Client: What are we starting from, and how does it sit? These are the sequences.

Target, a RICIN domain-containing protein from Streptomycetaceae: MLKTGKIALAFAAGLLASAFAATAPTASAAPAADFAVVKSVEYGSYLHPEPDRSVVLGDPHEWVFTRTPSGAYMIRTSNLPGAPCLTSEGDGQPVVVAVCRRPGVGGQYWRLTHTDPDQSNPVLIESADYPDEVLEAHGTGTMVTLESKTNHTDQQWEVSGPEED

Starting minibinder, 71 residues: METFEEELYKLFDNTAEQLKQAKGNPAAGREITKEFLRQSGELMARPGTADGEPLLRELQKEIFEVRRANQ

Here is the predicted structure of the unmutated complex.
């Protein structure tokens, strides 16, 4: 009766319970290890890094979201060599994954902006380096790009832990 | 009975020509490129196109080079 993937998700929660005695504020424990899939609202497929470093809509991929002191995230791959970071290469360009760089070296910091302040999803995934530019989907199998904000669902994403079903 | 690959190459060639005609107009180039991504994605969504994914990726990368050359 064990559901694959789901045990992996509950594993982290269970470990937190078993470490209850160490519940004192450990600033390093929490969101630094958050795994999430990123689903396009418009197309229902997922942000997915390819072996050639392109980023497309495809099968689910567990990204690692690491919050920085500024509140922006670095968003790393979980199963590519070097765990490269989601990277913008400029206004109107496709996003890629590339070697993660220190803050201020550009293109690898993202803010999640709620489309409805009362709900956790959907979000815009906005570049911290290119103001008012967000991830935009164009269809399953296609490259994801950085584009000026619109009111369209092709810029809306559901960021959540790995899904059942 | 046009194949996915034949349709994709035709779409690419037409898009590349549109980008050339829009030389010096970055806003138009962005819209032309986005339309290529959308239309090529629609072609890919049709049944029986899975073998065409490497070509799709290659041409999507190439269209950005064409746009850059015409900015």
């Amino acid at each position: 009766m064990l559901k694959t993937g789901k045990i992996a998700l509950a594993f982290a929660a269970g470990l937190l319970a078993s470490a209850f005695a160490a519940t004192a504020p450990t600033a390093s424990a929490a969101p630094a290890a958050d795994f999430a899939v990123v689903k396009s609202v418009e197309y229902g497929s997922y942000l997915h890094p390819e072996p050639d470093r392109s980023v497309v809509l495809g099968d689910p991929h567990e990204w690692v979201f690491t919050r920085t002191p500024s509140g922006a995230y670095m968003i790393r791959t979980s199963n590519l060599p070097g765990a490269p970071c989601l990277t913008s290469e400029g206004d109107g360009q496709p996003v890629v994954v590339a070697v993660c760089r220190r803050p201020g070296v550009g293109g690898q910091y993202w803010r999640l902006t709620h489309t409805d302040p009362d709900q956790s999803n959907p979000v815009l995934i906005e570049s911290a380096d290119y103001p008012d530019e967000v991830l935009e989907a164009h269809g399953t199998g296609t490259m994801v790009t950085l584009e000026s904000k619109t009111n369209h669902t092709d810029q809306q994403w559901e960021v959540s832990g790995p899904e059942e079903d | 009975m046009e194949t996915f690959e034949e349709e994709l190459y035709k779409l690419f060639d037409n898009t590349a020509e549109q980008l050339k005609q829009a030389k010096g107009n970055p806003a138009a180039g962005r819209e032309i490129t986005k339309e290529f991504l959308r239309q090529s994605g629609e072609l890919m969504a049709r049944p029986g196109t899975a073998d065409g994914e490497p070509l799709l990726r290659e041409l999507q990368k190439e269209i950005f080079e064409v746009r850059r050359a015409n900015q």

Consultant: The structures and the effects of every change are computed, not measured. The binder lays its second and third helices across target strands and loops. From helix 2, Arg30 and Lys34 meet acidic target residues, and Leu37 rests on the target's His138. Helix 3 covers the target's stretch from Gly141 to Thr145 and reaches its Pro94. Each candidate is compared with the working design, the best so far.

Client: Binder Met44 grazes target Thr140, and binder Phe64 packs against target Pro94 and Thr145. Does M44Q with F64L enhance binding?

Consultant: No, predicted binding falls sharply, and no reliable pose emerges. Losing the aromatic ring against proline may matter, but the two changes can't be separated.

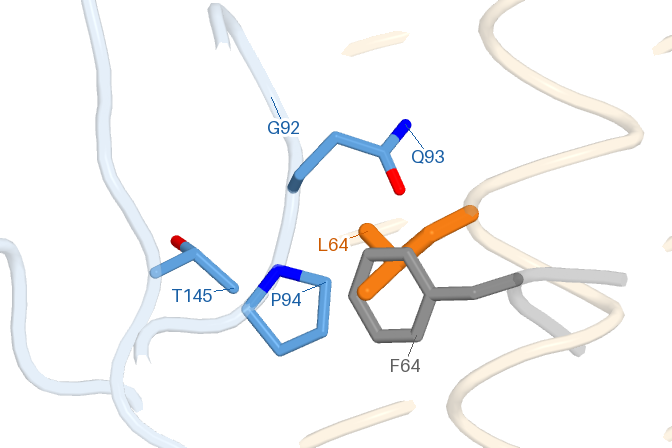
F64L near Gly92, Gln93, Pro94 and Thr145, with the old side chain gray, the new one orange and target residues blue. Each close-up shows one of several predicted models, with close polar atoms joined by dashes; the text follows the consensus of the predictions, so the two can differ.

Client: Binder Leu37 touches target His138. Assess whether L37Q with F64Y, at the Pro94 contact, damages binding.

Consultant: It does; predicted binding suffers. Gln37 adds a hydrogen bond to the target's Met143 backbone and Tyr64 keeps the ring's packing, but binder Arg30 loses its salt bridge to target Asp91. The new contacts apparently don't repay the rearrangement.

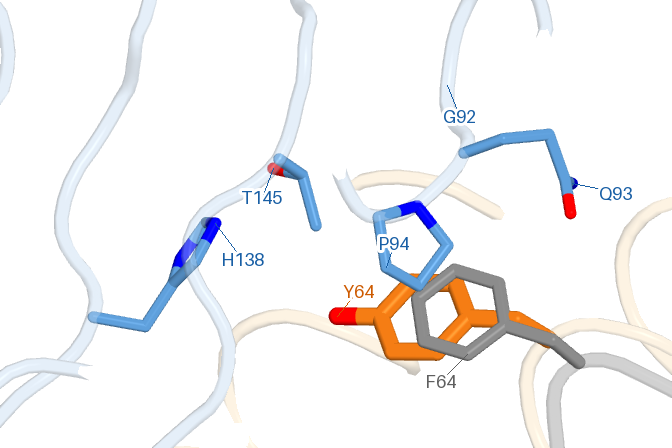
F64Y near target Gln93, Pro94 and Thr145.

Client: Does F64H alone, replacing the ring on target Pro94 and Thr145, sacrifice binding strength?

Consultant: Yes, much of the predicted strength goes, and the placement becomes uncertain. Histidine is smaller and more polar, so this patch probably prefers a large, nonpolar ring.

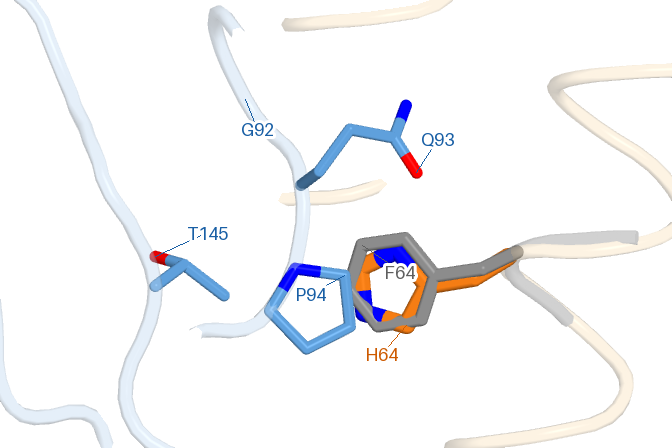
F64H near target Pro94 and Thr145.

Client: Binder Arg57 lies on target Val56 and Met143 and hydrogen-bonds to the Gly141 backbone. Does R57Q, with L37A at the His138 contact, enhance binding?

Consultant: No, predicted binding is far weaker, with no dependable pose. Shortening both side chains may remove support from both helices at once.

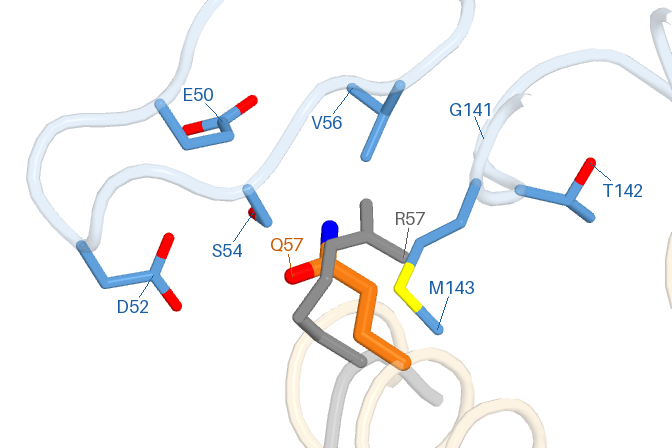
R57Q near target Val56, Gly141 and Met143.

Client: Binder Arg30 pairs with target Asp91, Glu133 and Glu147, while binder Glu53 sits near target Glu50. Assess whether R30K with E53K damages binding.

Consultant: It doesn't; predicted binding improves, and this becomes the working design. Lys30 keeps the bridges to Asp91 and Glu147 and packs against target Gly92. Lys53 has no consistent partner here, but it removes a like-charge pairing. That relief is a plausible cause, though either change could be responsible.

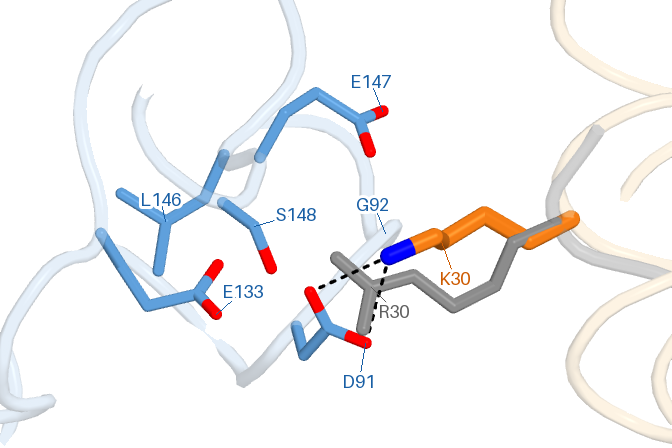
R30K near target Asp91, Gly92, Glu133 and Glu147.

Client: Binder Lys34 forms a salt bridge with target Glu136 and leans on His138 and Glu147. Does K34Q sacrifice strength?

Consultant: Yes, the predicted loss is large. Gln34 hydrogen-bonds to both glutamates, but a neutral amide apparently can't replace a positive charge between acids.

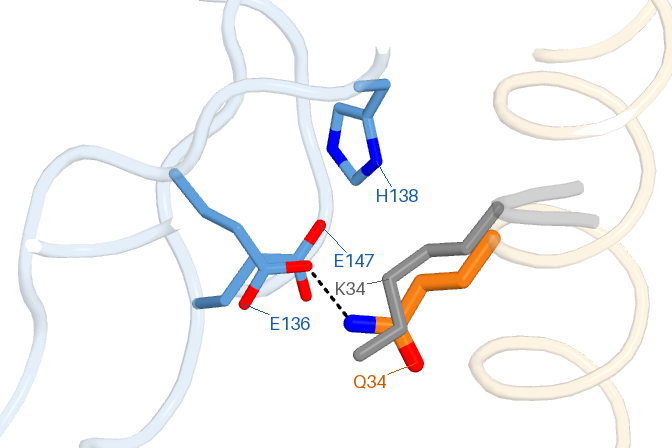
K34Q near target Glu136, His138 and Glu147.

Client: Does K34D at that salt bridge enhance binding, together with R57I, where arginine contacts target Val56 and Gly141?

Consultant: No, it greatly reduces predicted binding. Asp34 puts negative charge beside target Glu136 and Glu147, the likely problem. Ile57 packs against target Glu50 and Val56 without the Gly141 hydrogen bond, and its own effect is unclear.

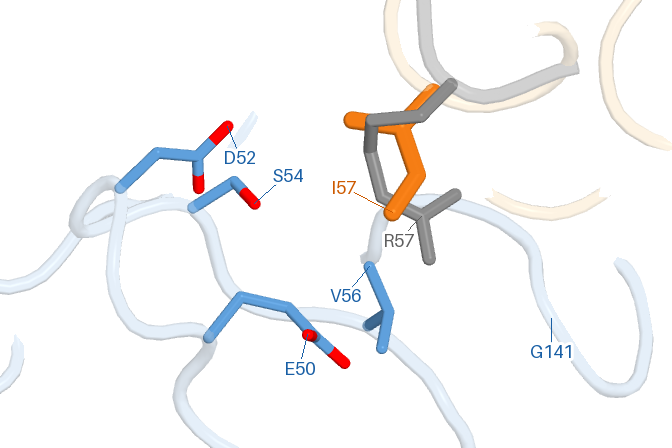
R57I near target Glu50, Val56 and Gly141.

Client: Binder Met44 has no lasting target contact in the working design. Assess whether M44F damages binding.

Consultant: It doesn't; binding is predicted to improve, so Phe44 is carried forward. Its ring settles on target Gly141, and binder Arg57 regains contact with target Met143. Glycine has no side chain, which probably leaves exposed backbone for a flat ring to cover.

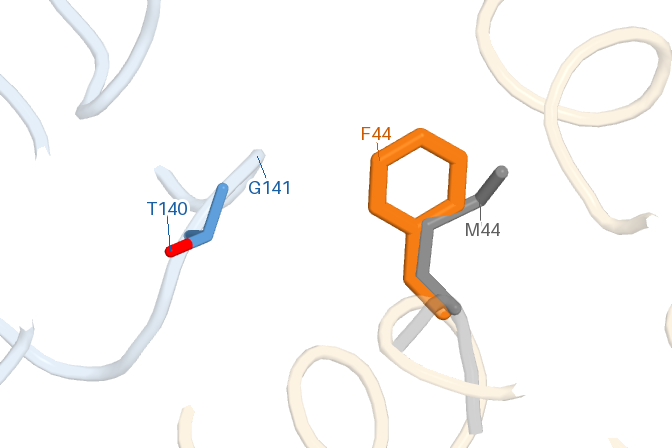
M44F near target Thr140 and Gly141.

Client: Binder Arg57 now pairs with target Glu50, besides touching Val56, Gly141 and Met143. Does R57F, with F44S at the Gly141 contact, sacrifice strength?

Consultant: Yes, predicted strength drops steeply. Ser44 hardly reaches the target. Phe57 packs against Glu50 and Val56, but binder positions 53 and 57 both lose salt bridges to Glu50. Lost packing and lost charge pairing could each contribute.

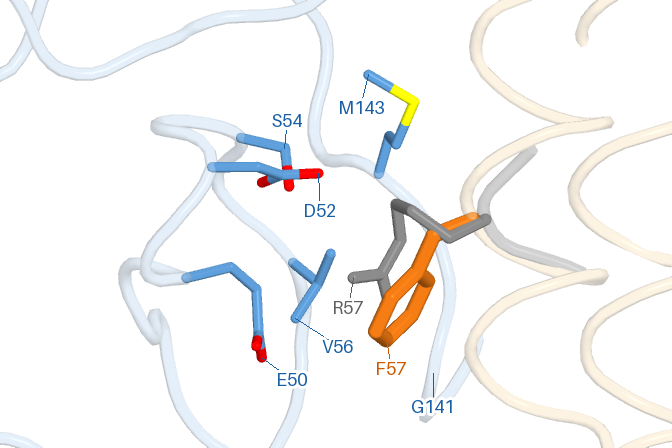
R57F near target Glu50, Val56 and Met143.

Client: Binder Pro54 makes no regular target contact. Does P54D enhance binding when R57L replaces that same arginine?

Consultant: Yes, it enhances predicted binding, and both changes join the working design. Leu57 packs against target Glu50, Ser54 and Met143, and binder Phe64 also reaches Met143. Asp54 has no stable partner. Leucine may fit more snugly, or removing proline may ease helix 3; the credit can't be divided.

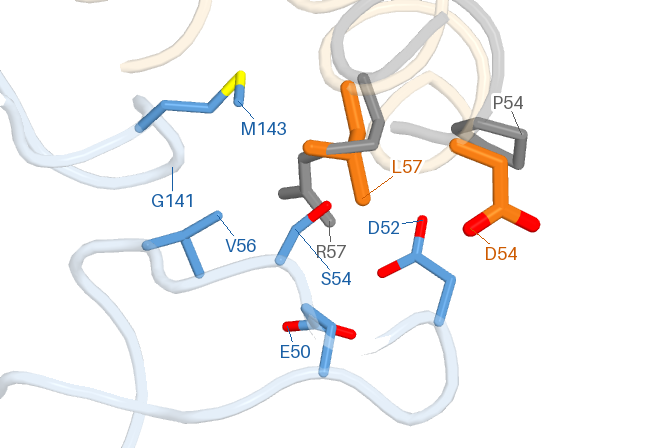
R57L and P54D, with target Glu50, Ser54 and Met143.

Client: Binder Gln60 lies on target Thr142 and Met143, hydrogen-bonding to the latter's backbone. Assess whether Q60F, with L37I at the His138 contact, damages binding.

Consultant: It does; predicted binding suffers badly. Ile37 still touches His138 and Phe60 keeps the packing, but the hydrogen bond is gone. Binder Leu56 and Leu57 also lose contacts, suggesting that the bulky ring may unseat helix 3, though isoleucine could share the blame.

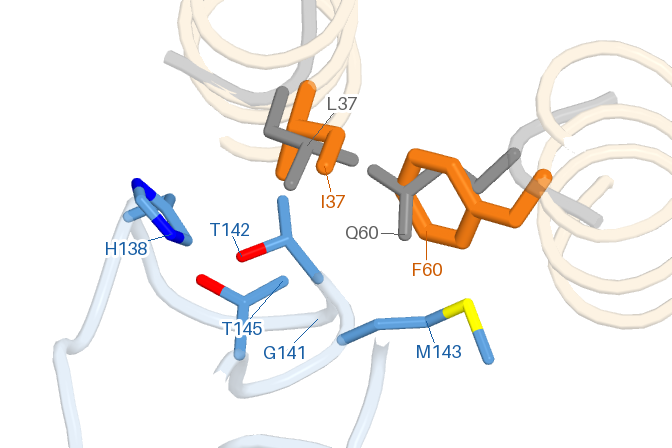
L37I and Q60F near target His138, Thr142 and Met143.

Client: Does K34R, replacing the lysine paired with target Glu136, sacrifice strength?

Consultant: No, predicted strength is roughly preserved, and the working design keeps lysine. Arg34 bridges target Glu136 and Glu147 while leaving His138. Positive charge seems to matter more here than exact shape.

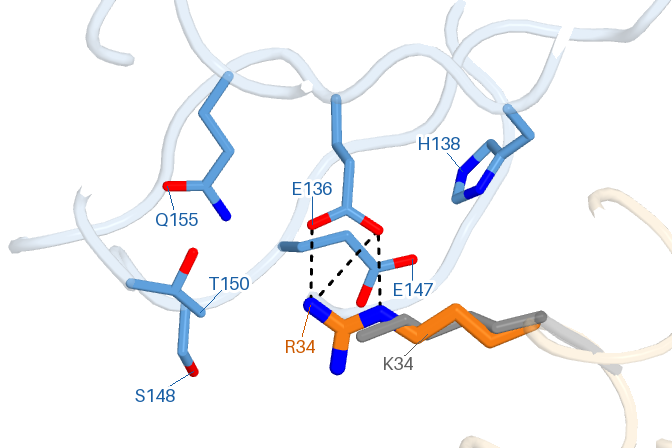
K34R near target Glu136, His138 and Glu147.

Client: Binder Leu56 rests on target Gly141, and binder Leu57 on target Glu50, Ser54 and Met143. Does L56S with L57T enhance binding?

Consultant: No, predicted binding is much poorer, and the pose is unresolved. Small polar side chains probably strip away nonpolar packing, and they also favor helices less than leucine does.

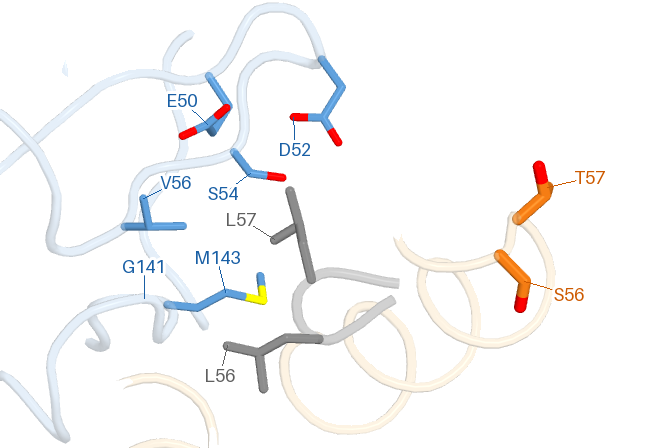
L56S and L57T, laid onto the earlier design's pose, near target Glu50, Ser54, Gly141 and Met143.

Client: Assess whether F44Y, altering the ring on target Gly141, damages binding.

Consultant: It doesn't; predicted binding is about stable, and Phe44 stays. Tyrosine covers the same glycine, so the ring seems to do the work, with the hydroxyl adding little.

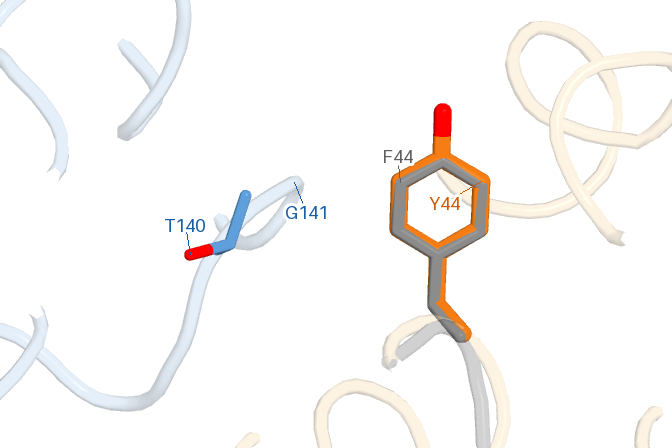
F44Y near target Thr140 and Gly141.

Client: Does L37A alone, at the contact with target His138, sacrifice strength?

Consultant: Yes, predicted strength declines. Ala37 still touches His138, and binder Phe44 gains target Thr140, so the contacts don't explain the loss. A methyl group may simply fill too little space.

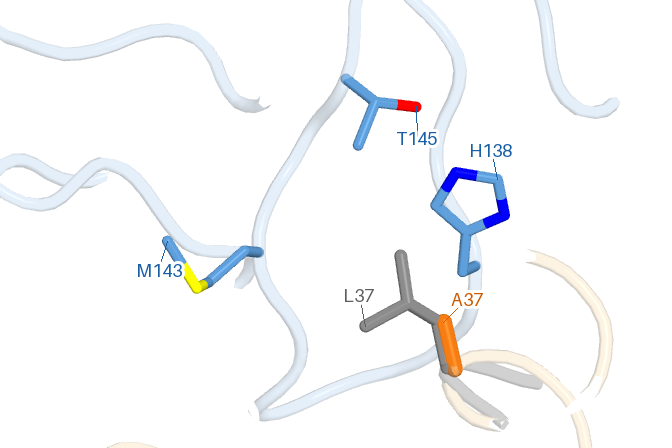
L37A near target His138, Met143 and Thr145.

Client: Does K34R at the Glu136 bridge enhance binding alongside Q60R, where glutamine holds the target's Met143 backbone?

Consultant: No, predicted binding collapses, leaving no trustworthy pose. Since K34R alone is tolerated, Q60R is the likelier cause. Arginine may be too long to reproduce glutamine's fit.

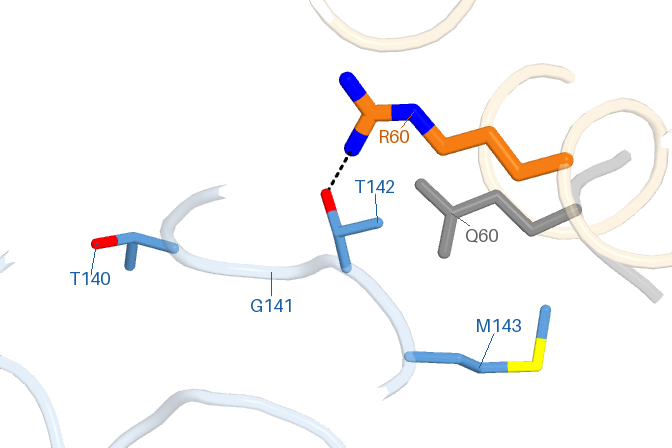
Q60R near target Gly141, Thr142 and Met143.

Client: Assess whether L37Q alone, replacing the leucine on target His138, damages binding.

Consultant: It doesn't; predicted binding holds about level, and Leu37 remains. Gln37 keeps His138 and hydrogen-bonds to the target's Met143 backbone, while binder Lys30 and Lys34 lose some packing. Size may count for more than polarity here. This also points to F64Y in the earlier paired loss, although the background differs.

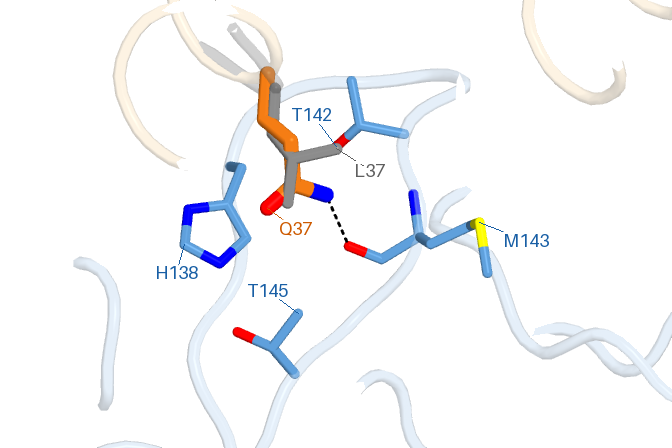
L37Q near target His138, Thr142 and Met143.

Client: Does L56I with L57A, at the leucines covering target Gly141, Glu50, Ser54 and Met143, sacrifice strength?

Consultant: Yes, predicted strength is reduced. Ile56 only skims Gly141, and Ala57 has no persistent contact. Both changes thin the packing, so either could account for it.

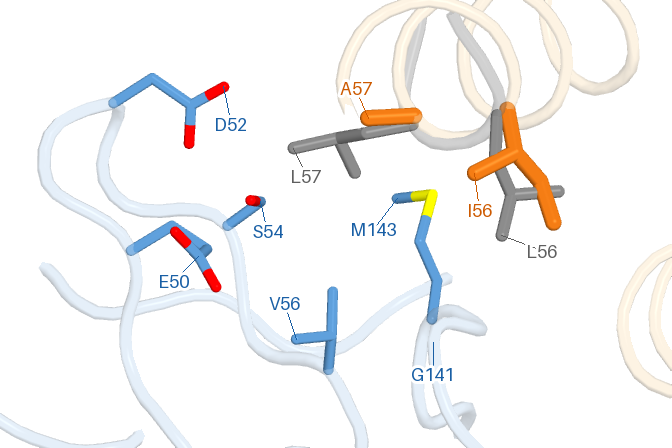
L56I and L57A near target Ser54, Gly141 and Met143.

Client: Which design comes out best, and what does this target want?

Consultant: The best carries R30K, M44F, E53K, P54D and R57L. Its predicted binding is far better than the starting design's, and its interface is modelled with confidence.

Final sequence: METFEEELYKLFDNTAEQLKQAKGNPAAGKEITKEFLRQSGELFARPGTADGKDLLLELQKEIFEVRRANQ

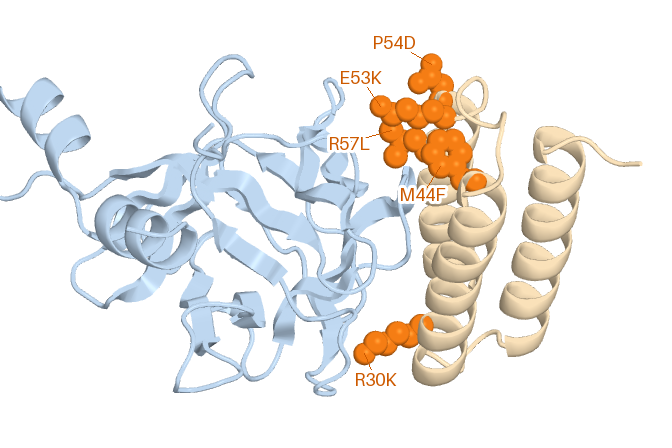
The final complex, with the target pale blue, the binder pale orange and side chains that differ from the start as orange spheres.

The predictions favor positive charge facing the target's acids. The clearest case is lysine or arginine at binder position 34, beside Glu136 and Glu147. Binder Lys30, Lys53 and Lys61 also pair with target Asp91, Glu50 and Asp52, respectively, though their individual contributions are untested.

They also favor close packing: phenylalanine or tyrosine at binder position 44 over Gly141, phenylalanine at 64 against Pro94, and leucine or glutamine at 37 against His138. On evidence from paired changes only, they favor leucines at 56 and 57, and glutamine at 60 to hydrogen-bond with the target's Met143 backbone.

On the binder, the predictions argue against a neutral or acidic residue at 34, alanine at 37 and histidine at 64. Less certainly, they argue against bulky replacements at 60 and small side chains in place of the leucines at 56 and 57.